Target, dihydroneopterin aldolase from a Pelagibacteraceae bacterium (possibly one domain of it): MKFFIEIEELKVDTIIGVFEEERLKPQTILISIKCQLDIDHNQDLDNIENVTSYSDIKNEIIKFVSASQYKTLEKLITDLKKQLDDKFPIQIEKLEINKIEIAKKYNAKKVSVSI

Starting design, a 71-residue helical minibinder: MSLMEKLIAAYSRLLAAVKEKGPTDDYRNVFAEFVTLVREASDAGVPEEEFEELRRLMKEALRIIEEAENQ

Backbone model:
Amino acid sequence: MKFFIEIEELKVDTIIGVFEEERLKPQTILISIKCQLDIDHNQDLDNIENVTSYSDIKNEIIKFVSASQYKTLEKLITDLKKQLDDKFPIQIEKLEINKIEIAKKYNAKKVSVSI
Amino acid sequence: MSLMEKLIAAYSRLLAAVKEKGPTDDYRNVFAEFVTLVREASDAGVPEEEFEELRRLMKEALRIIEEAENQ
Repeated sequence: MKFFIEIEELKVDTIIGVFEEERLKPQTILISIKCQLDIDHNQDLDNIENVTSYSDIKNEIIKFVSASQYKTLEKLITDLKKQLDDKFPIQIEKLEINKIEIAKKYNAKKVSVSI
Repeated sequence: MSLMEKLIAAYSRLLAAVKEKGPTDDYRNVFAEFVTLVREASDAGVPEEEFEELRRLMKEALRIIEEAENQ
């Protein structure tokens, strides 16, 4: 059976960017993910050890991103997707990273990269 | 303890964690905590003299992490 997990605008602090000010000042970014879980119907779904939860995915995103110091969103999102694909039996339909501070600076609603 | 004292202590823990050659998660978790403290200090505003030390600590932490990740 296939289930969807969707997390919208998860706040994570990280070092992201090439400019010295971005290297030396952490930014809060927003991470959104929509993915499918393909779970064997023979498994006990009420047993939390058999089911990937949205908390597991959330915690992995926070752990990976908060400990990172990427220069580009493109590399960050690429590596994050690989980390999630490797760790969870999920099919990612959308992964998006929104740079809040640059959107504010540009007086724009959103500046983001997605895959 | 002041934010700068917390930052200096967190930096010392980061340096120790990288030197211990323990699990990768250990020093990465310490780095994430250090980054959070830098964010808090920057948001609270620091005196000019502490601003340069904050930048120096952040530069050193980045250098240490990049070296650890490349080994």

The site on the target took in helix residues Glu20, Arg23, Leu24, Lys63, Ser66 and Ala67, strand residues Asp13, Gln27 and Thr28, and loop residues Ile15, Lys25, Pro26, Ser68 and Gln69. Every structure and outcome here came from computer prediction, not from an assay. Each step mutated the best design so far, called the reference, and was compared with it.

Step 1 was Met58→Arg, in the binder's helix 3. The starting design had no reliable placement on the target, so neither Met58 nor any other residue had known partners. Predicted affinity decreased. The mutant was not placed reliably either, leaving no contacts to explain the loss.

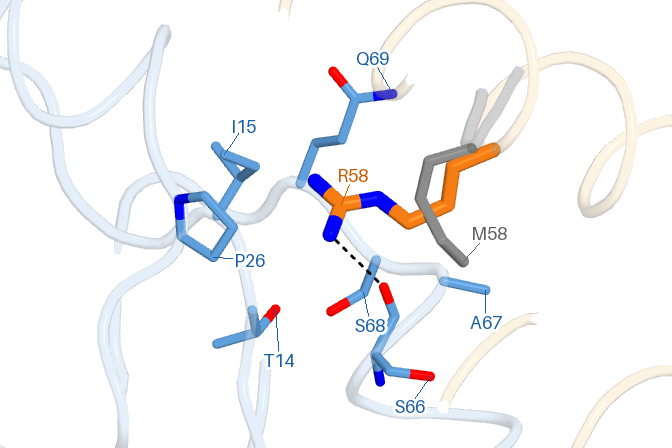
Met58→Arg with target Ile15, Pro26 and Gln69, the old binder laid onto the new pose (old side chain gray, new one orange, target residues blue). In every panel, a dashed line is a polar contact in that particular model; a bond that most other predictions lack is treated as absent in the text.

Step 2 combined Arg28→Gly and Arg39→Thr in helix 2. The pair was computed to be unfavorable, and the docking stayed uncertain. Glycine tends to destabilize helices, but its effect could not be separated from the threonine's.

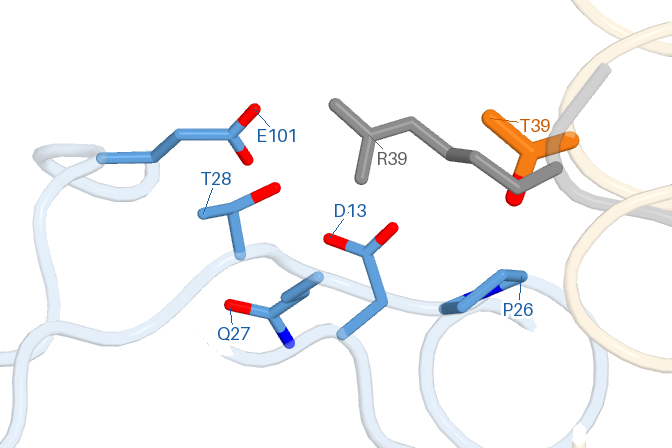
Arg39→Thr with target Asp13, Pro26, Gln27 and Thr28.

In step 3, Ala32→Ile in helix 2 came with Arg55→Val in helix 3. This design was predicted to bind worse, again without a trustworthy pose. Both new side chains are β-branched and suit a helix less well than the originals, which may have contributed.

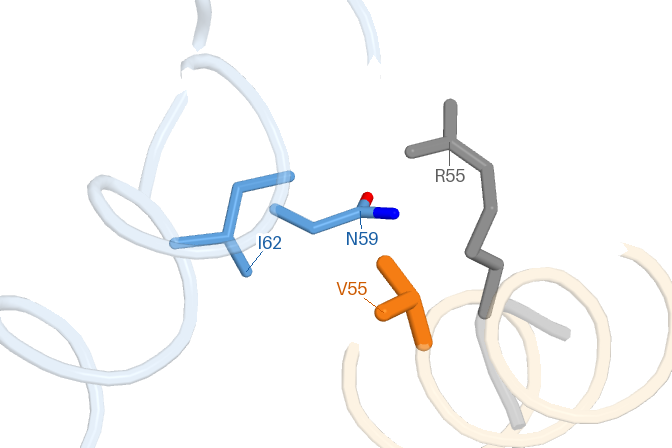
Arg55→Val with target Asn59 and Ile62, the old binder laid onto the new pose.

Step 4 made Asp25→Asn and Arg39→Lys in helix 2, plus Arg55→Ile in helix 3. Together they ranked worse. No dependable interface emerged, and the loss could not be assigned to any one mutation.

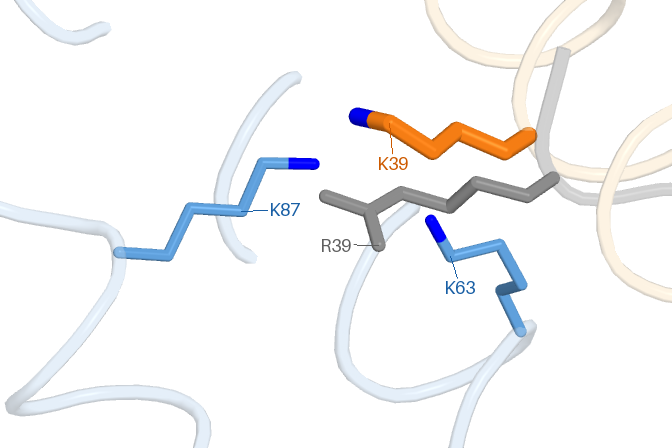
Arg39→Lys with target Lys63 and Lys87, the old binder laid onto the new pose.

Step 5 tried Leu62→Arg alone, putting a long, charged side chain in place of a hydrophobic one in helix 3. It was predicted to impair binding. The pose was too uncertain to show why.

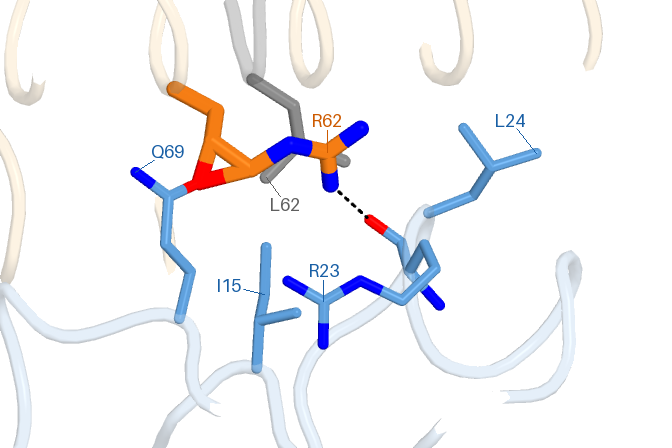
Leu62→Arg with target Ile15, Arg23, Leu24 and Gln69.

Step 6 lengthened an acidic side chain in helix 2 and shortened another in helix 3, through Asp25→Glu and Glu66→Asp. Predicted affinity was about the same, and the reference stayed. Both swaps preserved charge, and the binder still lacked a settled position.

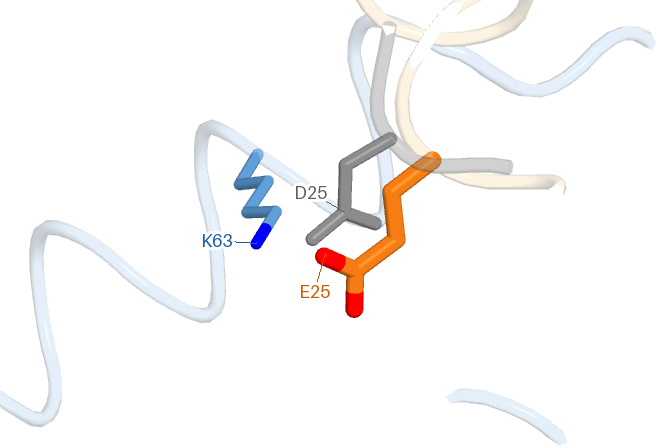
Asp25→Glu with target Lys63.

Step 7 paired Arg28→Ser in helix 2 with Arg55→Lys in helix 3, removing one positive charge and keeping the other. The design ranked worse, with no credible contacts to account for it.

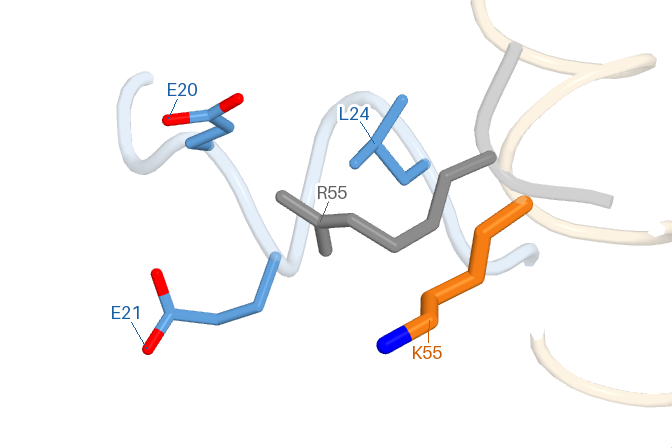
Arg55→Lys with target Glu20, Glu21 and Leu24.

Step 8 put rings in place of arginines on the same helices, with Arg39→His and Arg55→Tyr. The combination was computed to be unfavorable. Its placement remained doubtful, so the cause was unclear.

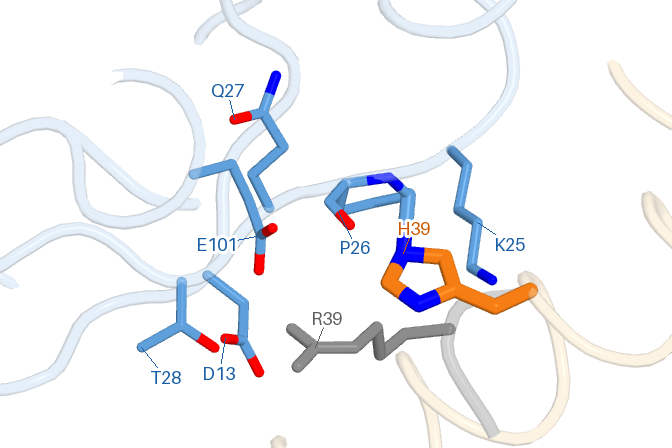
Arg39→His with target Asp13, Lys25, Pro26, Gln27 and Thr28.

Step 9 brought together Arg28→Glu and Phe31→Ile in helix 2 and Met58→Tyr in helix 3. Predicted affinity decreased, and the pose stayed unresolved. The charge reversal or either change of shape could have been responsible.

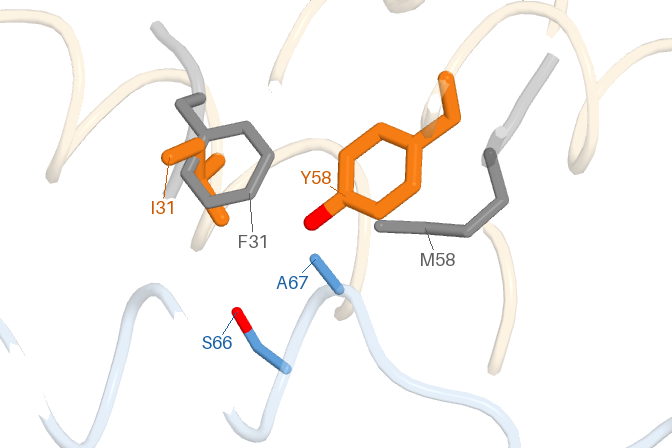
Met58→Tyr and Phe31→Ile with target Ser66 and Ala67, the old binder laid onto the new pose.

Step 10 returned to helix 3 with Leu62→Phe. The mutant was predicted to bind worse and had no reliable pose. Arginine and phenylalanine differ in chemistry but are both larger than leucine, so extra bulk may have been the shared problem.

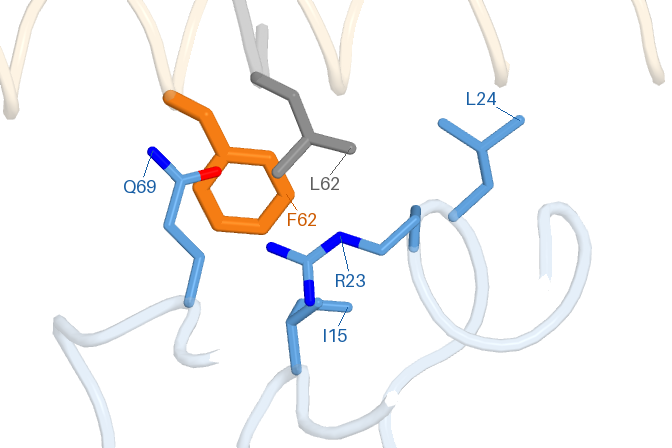
Leu62→Phe with target Ile15, Arg23, Leu24 and Gln69.

Step 11 was Val38→Lys, which put a charge at a small hydrophobic position in helix 2. It ranked worse. The docking was again too tentative to supply a reason.

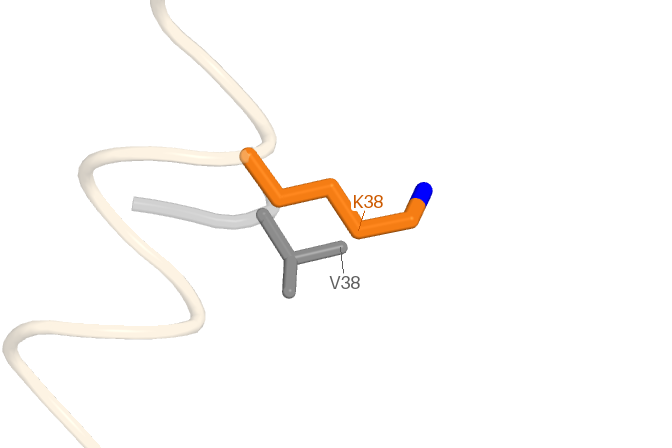
Val38→Lys, the old binder laid onto the new pose, with no target residue close enough to draw.

Step 12 made Arg39→Lys alone in helix 2, where the arginine had no established partners. Predicted affinity increased greatly, and this became the reference. The binder now had a well-defined pose, with Lys39 lying against target Asp13, Pro26, Gln27 and Thr28. Lysine keeps the positive charge with a slimmer tip, which may have fitted this patch better, although the contact with Asp13 was packing rather than a salt bridge. The same mutation had been part of the unfavorable step 4, so its benefit evidently depended on the accompanying residues.

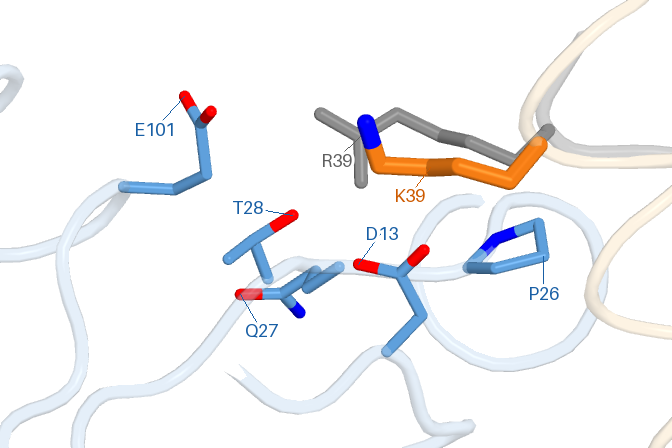
Arg39→Lys with target Asp13, Pro26, Gln27 and Thr28.

Step 13 added Val30→Ala in helix 2 and Arg55→Asn in helix 3. Val30 had no lasting contact with the target, while Arg55 formed a salt bridge with target Glu20 and rested on target Leu24. The pair was predicted to improve binding and was carried forward. Ala30 also stayed clear of the target, and Asn55 only grazed Leu24. These contacts did not explain the gain, and neither mutation was tested alone, but the Arg55 salt bridge was apparently dispensable.

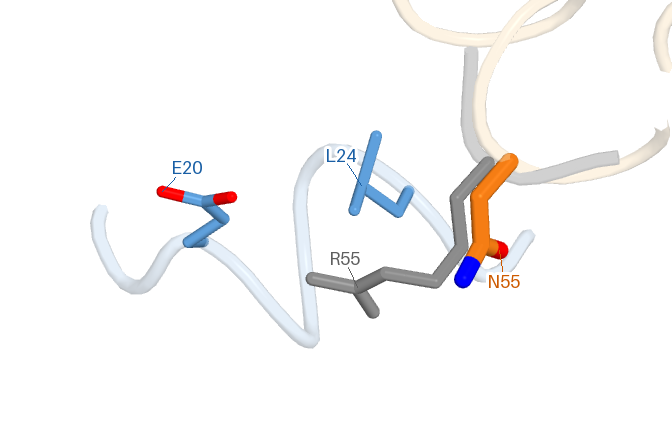
Arg55→Asn with target Glu20 and Leu24.

Step 14 made Phe51→Leu, Leu62→Ser and Ile65→Val, all in helix 3. Phe51 had no consistent target partner, Leu62 leaned on target Arg23, and Ile65 brushed target Gln69. The design ranked far better and became the reference. Leu51 remained out of contact and Val65 still brushed Gln69, but Ser62 now hydrogen bonded to Gln69, including through the backbone. A small polar residue may have let the helix settle against this loop, which would fit the predicted losses with larger residues at 62. Still, the gain belonged to the three mutations together.

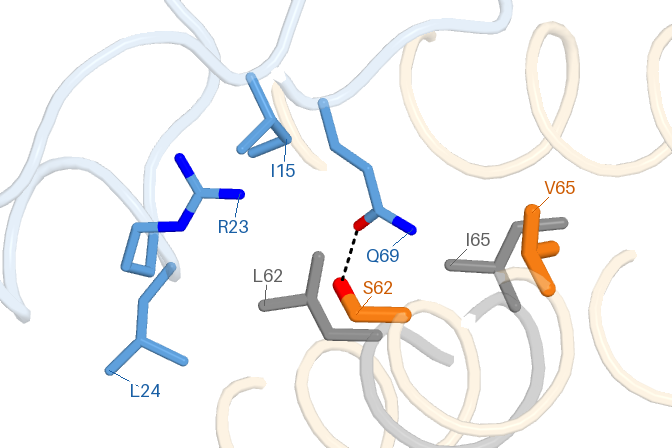
Leu62→Ser and Ile65→Val with target Ile15, Arg23, Leu24 and Gln69.

Step 15 introduced Asn29→Tyr and Val35→Tyr in helix 2. Asn29 made only glancing contact with target Lys63, whereas Val35 sat against target Pro26. Predicted affinity decreased sharply, and the reference stayed. The binder lost its well-defined pose altogether. A tyrosine may have been too big for the space beside Pro26, though Tyr29 could also have contributed.

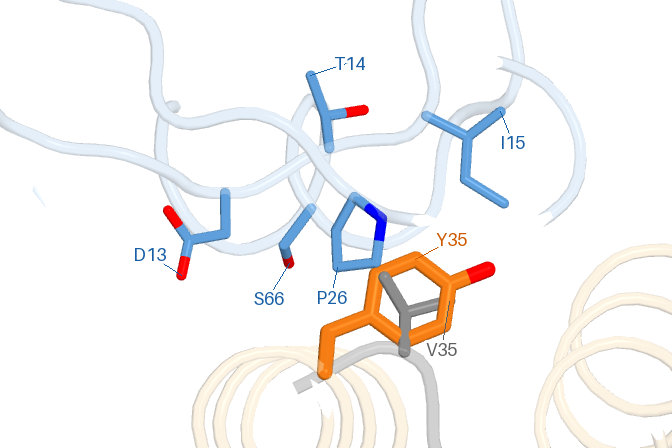
Val35→Tyr with target Asp13, Ile15, Pro26 and Ser66.

Step 16 combined Phe31→Tyr in helix 2 with Glu66→Asp in helix 3. Phe31 packed against target Ala67 and Gln69, and Glu66 just reached Gln69. The pair was predicted to impair binding and was not kept. Tyr31 held on to Ala67 but traded its packing on Gln69 for a hydrogen bond, while Asp66 kept a faint contact. Perhaps that bond did not repay the cost of taking a hydroxyl out of water. Glu66→Asp had been part of the neutral step 6, but that design had no settled pose, so it could not be ruled out here.

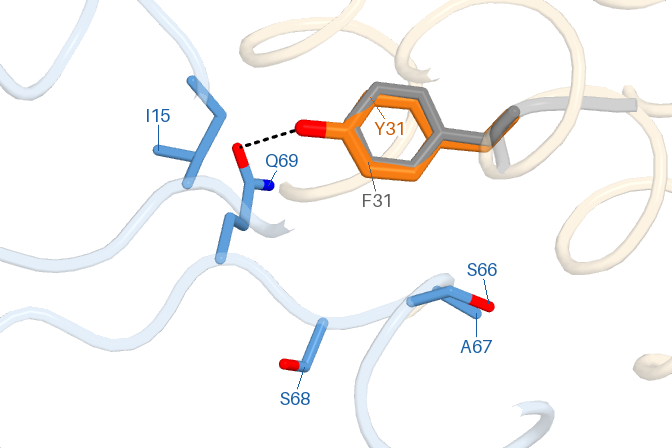
Phe31→Tyr with target Ile15, Ser66, Ala67, Ser68 and Gln69.

The best design overall came from step 14 and carried Val30→Ala, Arg39→Lys, Phe51→Leu, Arg55→Asn, Leu62→Ser and Ile65→Val. It was predicted to bind far better than the start, with a confidently modelled interface.

Final sequence: MSLMEKLIAAYSRLLAAVKEKGPTDDYRNAFAEFVTLVKEASDAGVPEEELEELNRLMKEASRIVEEAENQ

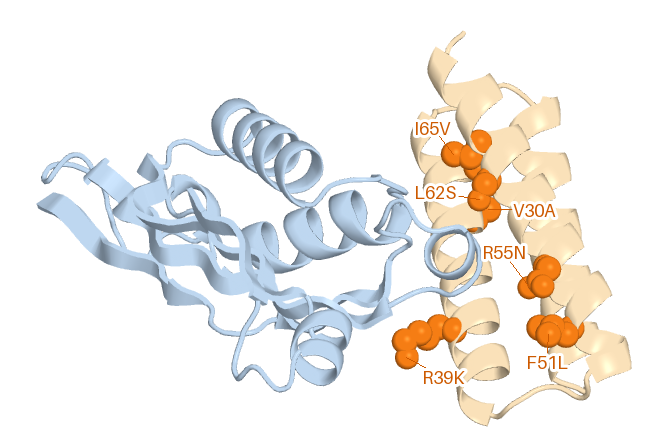
The whole final complex, target in pale blue and binder in pale orange, with side chains that differ from the start as orange spheres.

For this target, the predictions favored a mostly hydrophobic face on helices 2 and 3, supported by charged and polar residues. On helix 2, the clearest preference was lysine over arginine at 39, against target Asp13, Pro26 and Gln27. The compact Val35 and Val38 covered target Pro26, and Phe31 laid its nonpolar ring on target Ala67 and Gln69. Binder Arg28, Ala32 and Ser42 packed on target Ala67, Ser66 and Lys25, respectively, and binder Asp25 formed a salt bridge with target Lys63.

On helix 3, the favored design had hydrophobic Met58 on target Ile15 and Leu24, and a small hydrogen-bonding serine at 62 facing target Gln69. Binder Asn55 and Lys59 also packed on Leu24, with Lys59 supplying a salt bridge to target Glu20. Many of these residues were never varied alone, so their contacts were better established than their necessity.

The predictions disfavored positive charge at binder positions 38 and 58 and larger side chains at 62, though those tests preceded a reliable pose. They also argued against tyrosines at 29 and 35 together, and against Tyr31 combined with Asp66.